Designing a minibinder against a bacterial redoxin domain-containing protein

Target sequence: MASHSDTSRLAIDFQATDLQGKIFKAVSLKGKTVLLDFWAVWCGPCIAAFPTLKKLNHDLKDRNFEVVGVAVFSGVHEDVRKFVEKYQLDYKIVVGDENLAERFGVIGFPTYFLIDPDGEVRKTYVGEAKTLYAKVKQEVSKLTPKKSRK

Starting binder sequence: ELEYEEDEYEYDEEFYEEYINDKHFEAMLKMIRYLVKRMPPEERRKPIEEIIKDSYAFRKKFYKIFKSEEDFLEFVEKLRNQ

In silico complex, binder last:
Amino acid sequence: MASHSDTSRLAIDFQATDLQGKIFKAVSLKGKTVLLDFWAVWCGPCIAAFPTLKKLNHDLKDRNFEVVGVAVFSGVHEDVRKFVEKYQLDYKIVVGDENLAERFGVIGFPTYFLIDPDGEVRKTYVGEAKTLYAKVKQEVSKLTPKKSRK
Amino acid sequence: ELEYEEDEYEYDEEFYEEYINDKHFEAMLKMIRYLVKRMPPEERRKPIEEIIKDSYAFRKKFYKIFKSEEDFLEFVEKLRNQ
Repeated sequence: MASHSDTSRLAIDFQATDLQGKIFKAVSLKGKTVLLDFWAVWCGPCIAAFPTLKKLNHDLKDRNFEVVGVAVFSGVHEDVRKFVEKYQLDYKIVVGDENLAERFGVIGFPTYFLIDPDGEVRKTYVGEAKTLYAKVKQEVSKLTPKKSRK
Repeated sequence: ELEYEEDEYEYDEEFYEEYINDKHFEAMLKMIRYLVKRMPPEERRKPIEEIIKDSYAFRKKFYKIFKSEEDFLEFVEKLRNQ
């Protein structure tokens, strides 16, 4: 069997852990439009963006869209979980290591990657959150048109 | 003009005083070391400045021991030149 494809690695071809330390395989996100949010518990602008991310996750639910927060450089899982509980984050949060941050080229926080249903990065947003909602909503509409109603 | 789209998350000093600790400062330092390892000095200056400026762990650890914000920013500058 010649399944040794040497194509570029999909953006979602990684694994991390959930808040209880259980393995999460990001290939399970294939078929969805995903906003990956690389953040750290000590990052003020990351925390300030939580309301926008919760709103995106809620407002775009019917477009096969989800937010996935990737906490890096944040200590142990319990520390991340306390922040998730404090701010009542209702979207998926996983904990990544330094190698994951390096693979995505993360050099500051927050950094966002919009991943299309094929698992490829379509847009990258760094830092600024003022226009994040509008930009993400616009791109999601192009990638996963809202289902028509009768 | 461009701030974050924030209207919900105000600074919660009581939570950060209780929760942010030396482990979080060490985790932030790992990020700084990560940048130092991967970027030449000229390229890493701005990213490191932004991390330190925006880091609640750094502010909690050091902001209260400086006599002014100018002193704090000077300390940050010295860190970038390591």

The structures and binding effects described here are all computed, and none has been measured.

Round 1. What does L35A/A57L do to the starting binder?

Prediction: Affinity decreases, so the starting design remains the incumbent. Leu35, in the binder's second helix, rests against target Ile107. Alanine still reaches that residue but offers less hydrophobic surface, which may account for the loss. Loop position 57 makes no lasting target contact in either form, though an indirect effect is possible.

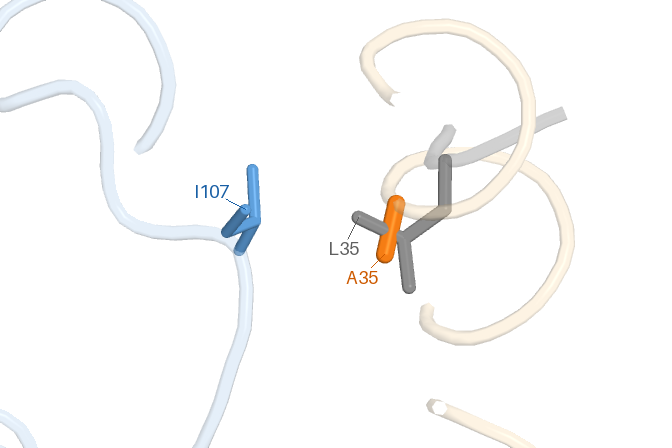
L35A beside target Ile107, with the old side chain gray, the new one orange and the target blue. In every panel, a dashed line is a polar contact in that particular model; the text counts only contacts that most of the models share.

Round 2. How does the binder respond to H24I/A27G, both in its second helix?

Prediction: Binding is essentially unchanged, and the incumbent stays. Ile24 keeps the histidine's contacts with target Val41 and Asp79 and adds Trp42. Gly27 gives up the alanine's packing on target Ser74, while binder Tyr19 loses its hold on target Asp79 and Phe83. Gains and losses may cancel.

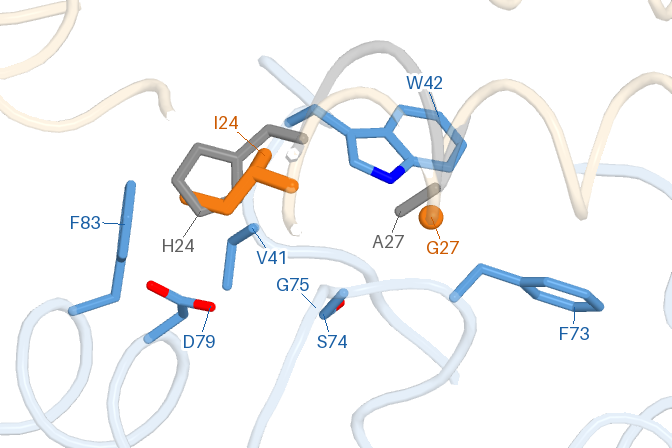
H24I/A27G with target Val41, Trp42, Ser74 and Asp79.

Round 3. What follows from K30R/M31F/Y56K?

Prediction: Affinity is about the same, and nothing is carried forward. Met31, in the second helix, lies against a hydrophobic patch formed by target Trp42, Phe73, Ile107 and Phe109. Phenylalanine keeps these partners and adds Gly108, without a net benefit in this combination. Both versions of binder residue 30 only graze target Phe73, and residue 56 has no stable partner.

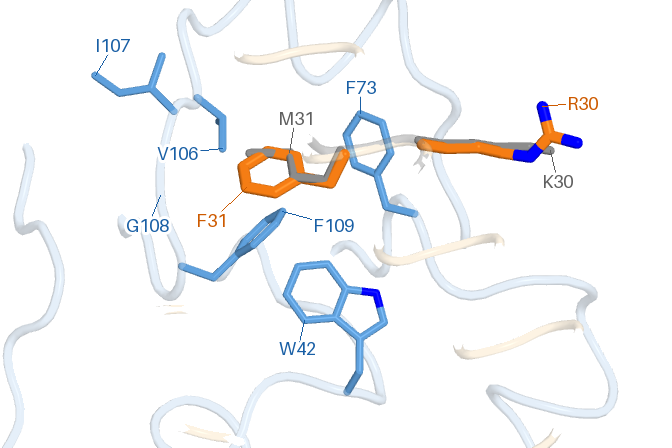
M31F and K30R near target Trp42, Phe73, Ile107 and Phe109.

Round 4. What is the effect of Y34D/A57M?

Prediction: Binding is reduced, and the incumbent holds. Tyr34, in the binder's second helix, packs against target Phe73, Glu98, Ala101 and Glu102 and hydrogen-bonds to the neighboring backbone. Aspartate retains only the Phe73 contact and brings a negative charge close to both glutamates, so repulsion is a likely contributor. Binder position 57 again stays clear of the target.

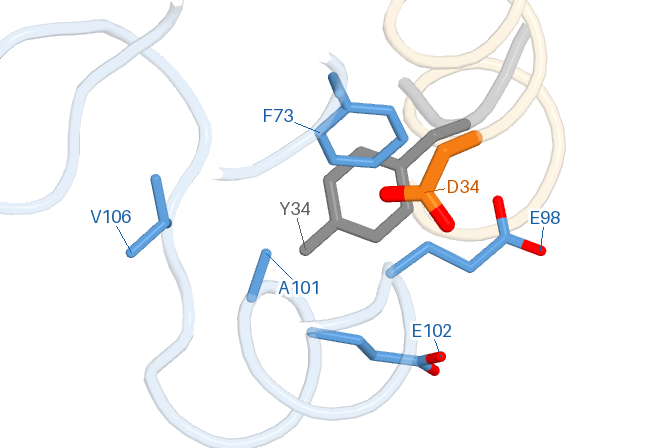
Y34D among target Phe73, Glu98, Ala101, Glu102 and Val106.

Round 5. How does M28W/K30L/S55L compare with the incumbent?

Prediction: Affinity is lower, and the replacements are dropped. In the second helix, Trp28 meets target Trp42 as methionine did, and Leu30, like lysine, just brushes target Phe73. Loop residue 55 loses its faint contact with Trp42. Binder Met31 also slips off target Ile107, suggesting that the added bulk disturbs the surrounding fit.

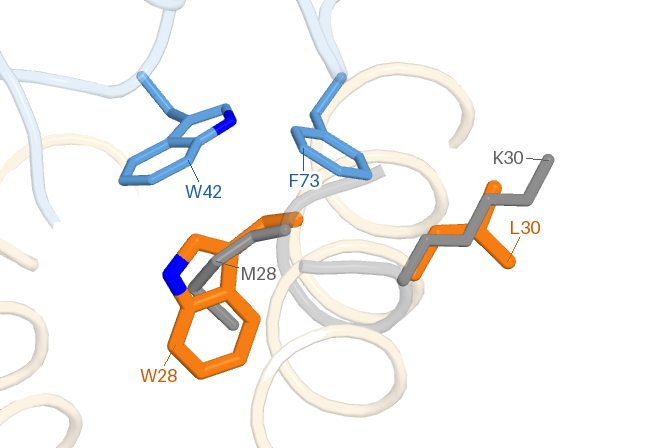
M28W and K30L with target Trp42 and Phe73.

Round 6. What happens with K23R/Y34M/D54S?

Prediction: Affinity increases, and this design becomes the incumbent. In the second helix, Lys23 hardly reached target Asp79, whereas Arg23 forms a salt bridge with it and packs against target Val76. Met34 gives up the tyrosine's hydrogen bonds but keeps contact with target Phe73 and Glu102. Ser54, in the third helix, preserves the aspartate's backbone hydrogen bond to target Gly44 and its packing on Pro45. Nearby, binder Ile51 gains target Gly108 and Phe109. The new charge pair and extra packing are plausible reasons, but no single replacement can be credited.

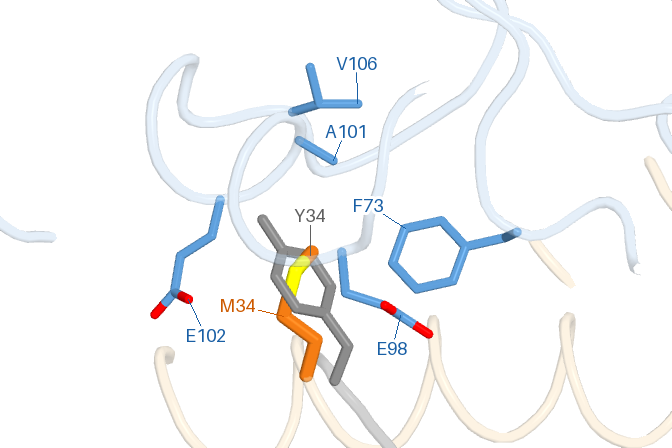
Y34M with target Phe73, Glu98, Ala101, Glu102 and Val106.

Round 7. How does the new incumbent respond to D12A/F58Y, both in loops?

Prediction: Binding is reduced, so neither replacement is kept. Ala12 cannot make the aspartate's salt bridge to target Lys86, and Tyr58 loses the phenylalanine's packing on target Trp42. Binder Ser55 also leaves Trp42, and binder Ile51 leaves target Gly108 and Phe109. The added hydroxyl may suit this hydrophobic region poorly, although the two replacements are not tested separately.

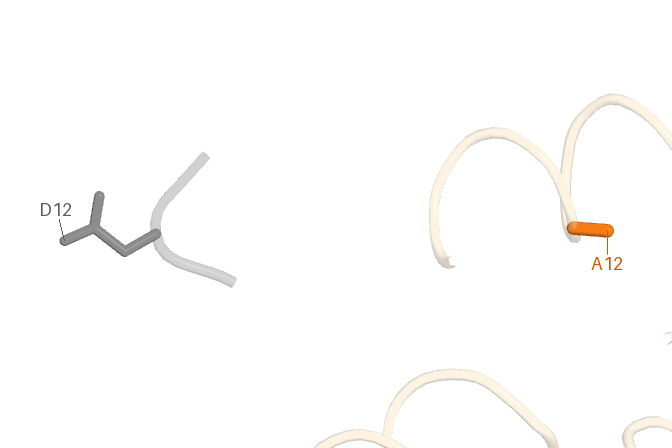
D12A, with the old binder laid onto the new pose and no target residue close enough to draw.

Round 8. What comes of Y19F/M28E/Y56K?

Prediction: Affinity falls sharply, and the incumbent stays. In the incumbent, first-helix Tyr19 rests on target Lys82, Met28 on target Trp42, and loop residue Tyr56 on target Gly44 and Pro45. The variant cannot be placed reliably on the target, so its contacts are unknown. Putting a charge against Trp42 could be costly, as could losing the Tyr56 packing, which was absent when Y56K was tried in round 3.

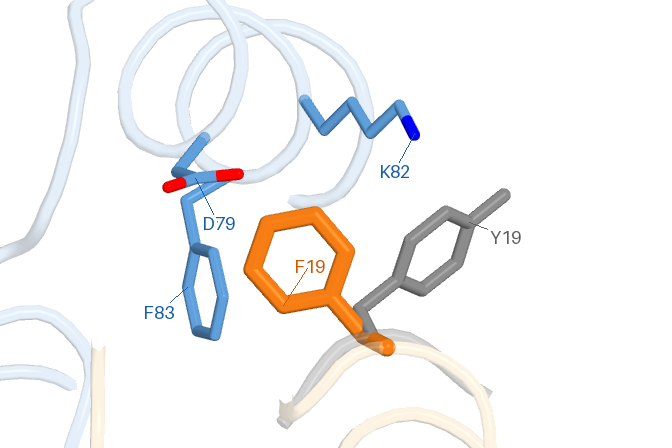
Y19F near target Asp79, Lys82 and Phe83.

Round 9. What does Y4K/M31E do?

Prediction: Binding is greatly reduced, and the pair is discarded. Binder loop position 4 has no lasting target contact before or after. Glu31 still touches target Phe73 and Phe109 but loses Ile107, and binder Ile51 comes away from target Gly108 and Phe109. The likeliest cause is a carboxylate shedding water to enter a hydrophobic patch with no positive partner.

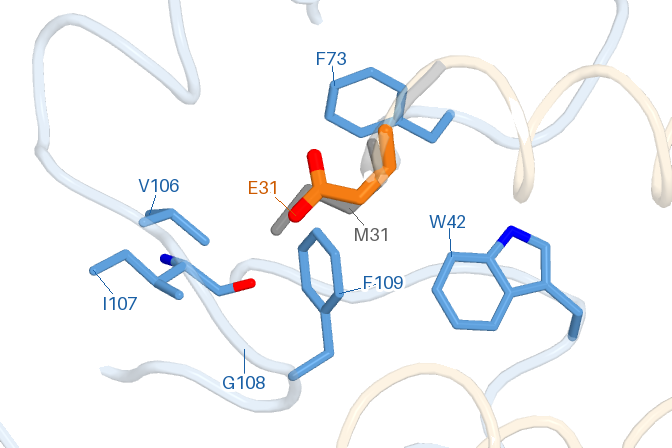
M31E facing target Trp42, Phe73, Ile107 and Phe109.

Round 10. How does Y19F/R23V/L35Y fare?

Prediction: Affinity is much lower, leaving the incumbent in place. Phe19 keeps the tyrosine's contact with target Lys82. Tyr35 stays on target Ile107, as leucine did, and adds a hydrogen bond to the backbone of target Val106. Val23, however, loses both the salt bridge to target Asp79 and the packing on Val76, and binder Ile51 again leaves target Gly108 and Phe109. These losses probably outweigh the new bond.

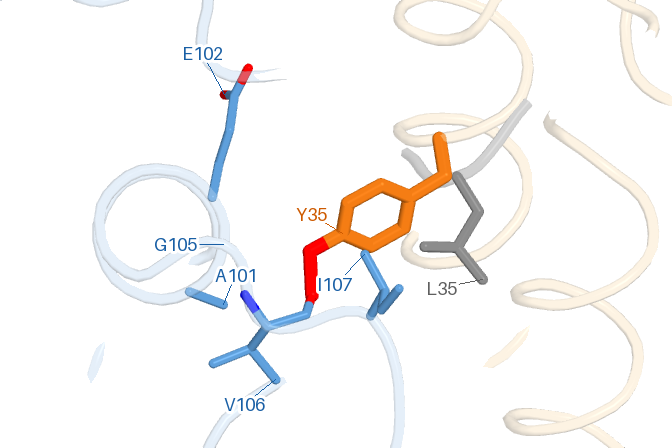
L35Y beside target Glu102, Val106 and Ile107.

Round 11. What is the result of D12S/K30N?

Prediction: Binding is improved, and this design takes over as the incumbent. Ser12 gives up the salt bridge to target Lys86, and Asn30 packs on target Phe73, as lysine did in the previous incumbent. The backbone of binder Glu18 gains a hydrogen bond to target Lys82. These contacts do not clearly explain the improvement. They do show that the Asp12 salt bridge is dispensable here, which makes its loss a less convincing explanation for round 7.

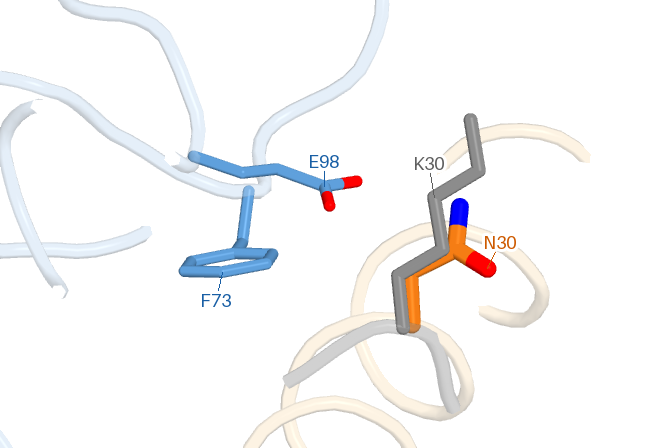
K30N near target Phe73 and Glu98.

Round 12. What does E10P/H24I/M31F do to this incumbent?

Prediction: Affinity decreases steeply, and the incumbent is retained. Binder loop position 10 stays off the target, although proline could restrict the loop's shape. Ile24 trades the histidine's contact with target Phe83 for Trp42, while Phe31 keeps the methionine's partners. Elsewhere, binder Glu18, Ile51 and Tyr56 lose contacts with target Lys82, Phe109 and Pro45, respectively, hinting at a shifted fit.

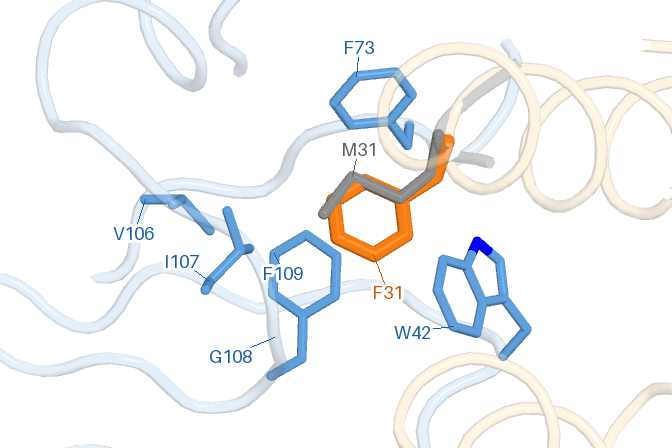
M31F against target Trp42, Phe73, Ile107 and Phe109.

Round 13. What follows from N30S/M34N/Y56L?

Prediction: Binding is reduced, and the incumbent stands. The shorter Ser30 only skims target Phe73. Asn34 keeps the methionine's partners and adds a hydrogen bond to target Glu102, but binder Arg38 loses its salt bridge to that glutamate. Leu56 gains a backbone hydrogen bond to target Trp42 while losing target Pro45. The new hydrogen bonds apparently fail to repay the lost packing and charge pairing.

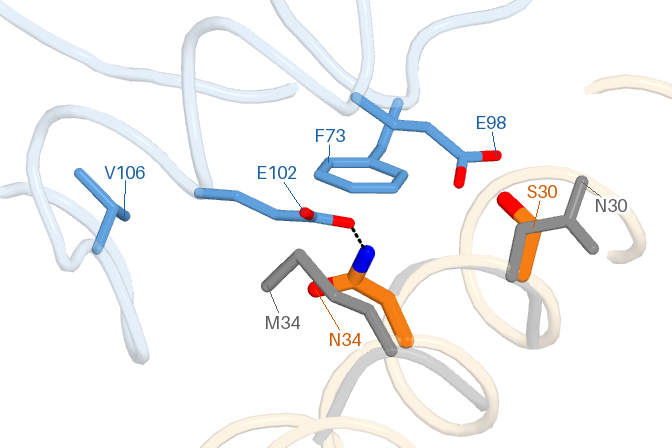
M34N and N30S with target Phe73, Glu98 and Glu102.

Round 14. How does the binder respond to F15V/M31F?

Prediction: Affinity is far lower, so the pair is not adopted. Phe15, in the first helix, lies against target Phe83 and Lys86, whereas the smaller valine scarcely reaches Lys86. Binder Glu18 and Tyr19 also leave target Lys82, and binder Asn21 loses its hydrogen bond to target Asp79. Phe31 adds target Gly108 to the methionine's contacts. A loosened first helix may explain the drop, though Phe31 could contribute.

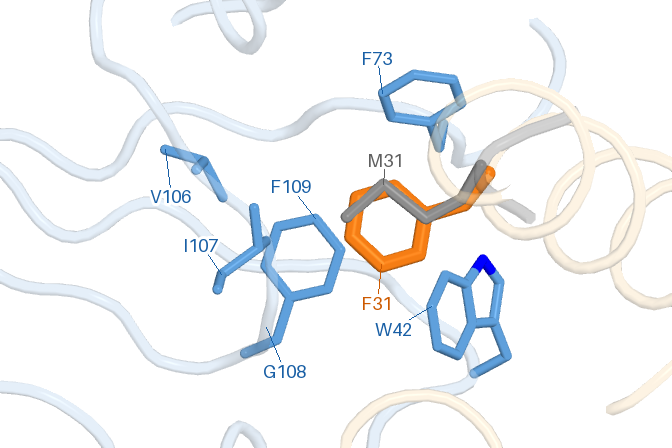
M31F with target Trp42, Phe73, Ile107, Gly108 and Phe109.

Round 15. What happens with A27W/S54W/F58M?

Prediction: Binding is strongly reduced, and the incumbent remains. Its small Ala27 sits against target Phe73 and Ser74, its Ser54 against target Gly44 and Pro45, and its Phe58 on target Trp42. No dependable bound arrangement emerges for the variant. Tryptophans may be too large where the chains approach so closely, but this cannot be checked against contacts.

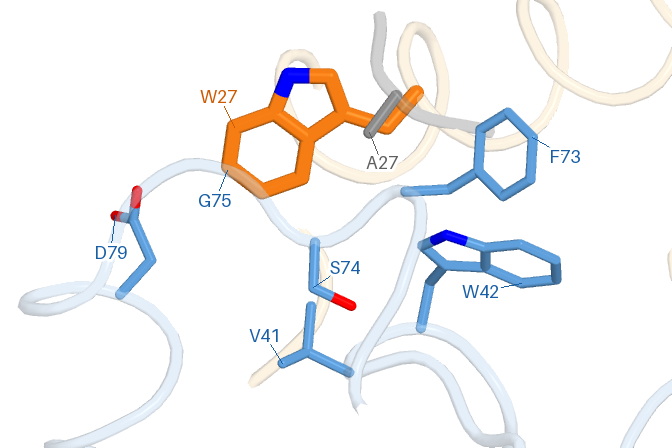
A27W near target Trp42, Phe73, Ser74 and Gly75.

Round 16. What is the effect of N30R/M31F?

Prediction: Affinity decreases markedly, and the incumbent is kept. Arg30 retains target Phe73 and adds a salt bridge to target Glu98, while Phe31 extends the methionine's contacts to target Val106 and Gly108. Meanwhile, binder Glu18, Ala27 and Pro47 lose target Lys82, Ser74 and Ile107, respectively. The larger side chains may displace other parts of the interface. Both were present in the neutral variant of round 3, so any such cost seems to depend on the rest of the binder.

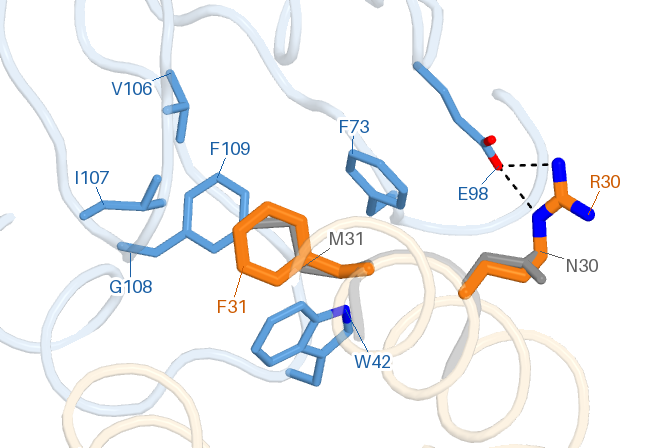
M31F and N30R with target Trp42, Phe73, Glu98, Ile107 and Phe109.

The best design overall comes from round 11 and carries D12S/K23R/K30N/Y34M/D54S. Its predicted affinity is much higher than that of the starting binder, and its interface is modelled with confidence.

Final binder sequence: ELEYEEDEYEYSEEFYEEYINDRHFEAMLNMIRMLVKRMPPEERRKPIEEIIKSSYAFRKKFYKIFKSEEDFLEFVEKLRNQ

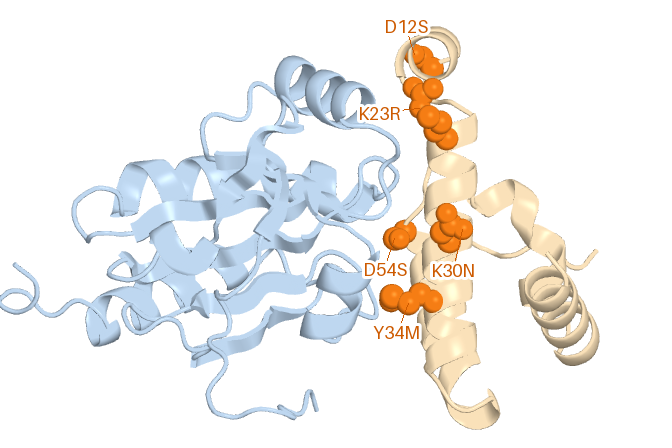
The final complex, with the target pale blue, the binder pale orange and side chains that differ from the start as orange spheres.

So what does this target want from a binder? The predictions favor hydrophobic cover for target Trp42, Phe73, Ile107 and Phe109, supplied by binder Met28, Met31, Met34, Leu35, Ile51 and Phe58. Flexible methionine looks the safest choice at position 31, since no variant with phenylalanine or glutamate there improves predicted binding. Aromatic Phe15 and Tyr19 cover the target's Lys82, Phe83 and Lys86 region, and Tyr56 covers its Gly44 and Pro45.

Around this core, the predictions favor binder Arg23 and Arg38 opposite target Asp79 and Glu102, small residues at binder positions 27 and 54, and the pairing of Ser12 with Asn30. They disfavor acidic side chains against the hydrophobic patch or near target Glu98 and Glu102, bulk where the chains lie close, and a new hydrogen bond or salt bridge gained at the expense of existing packing. Because every round combines replacements, each preference for an individual position remains an inference.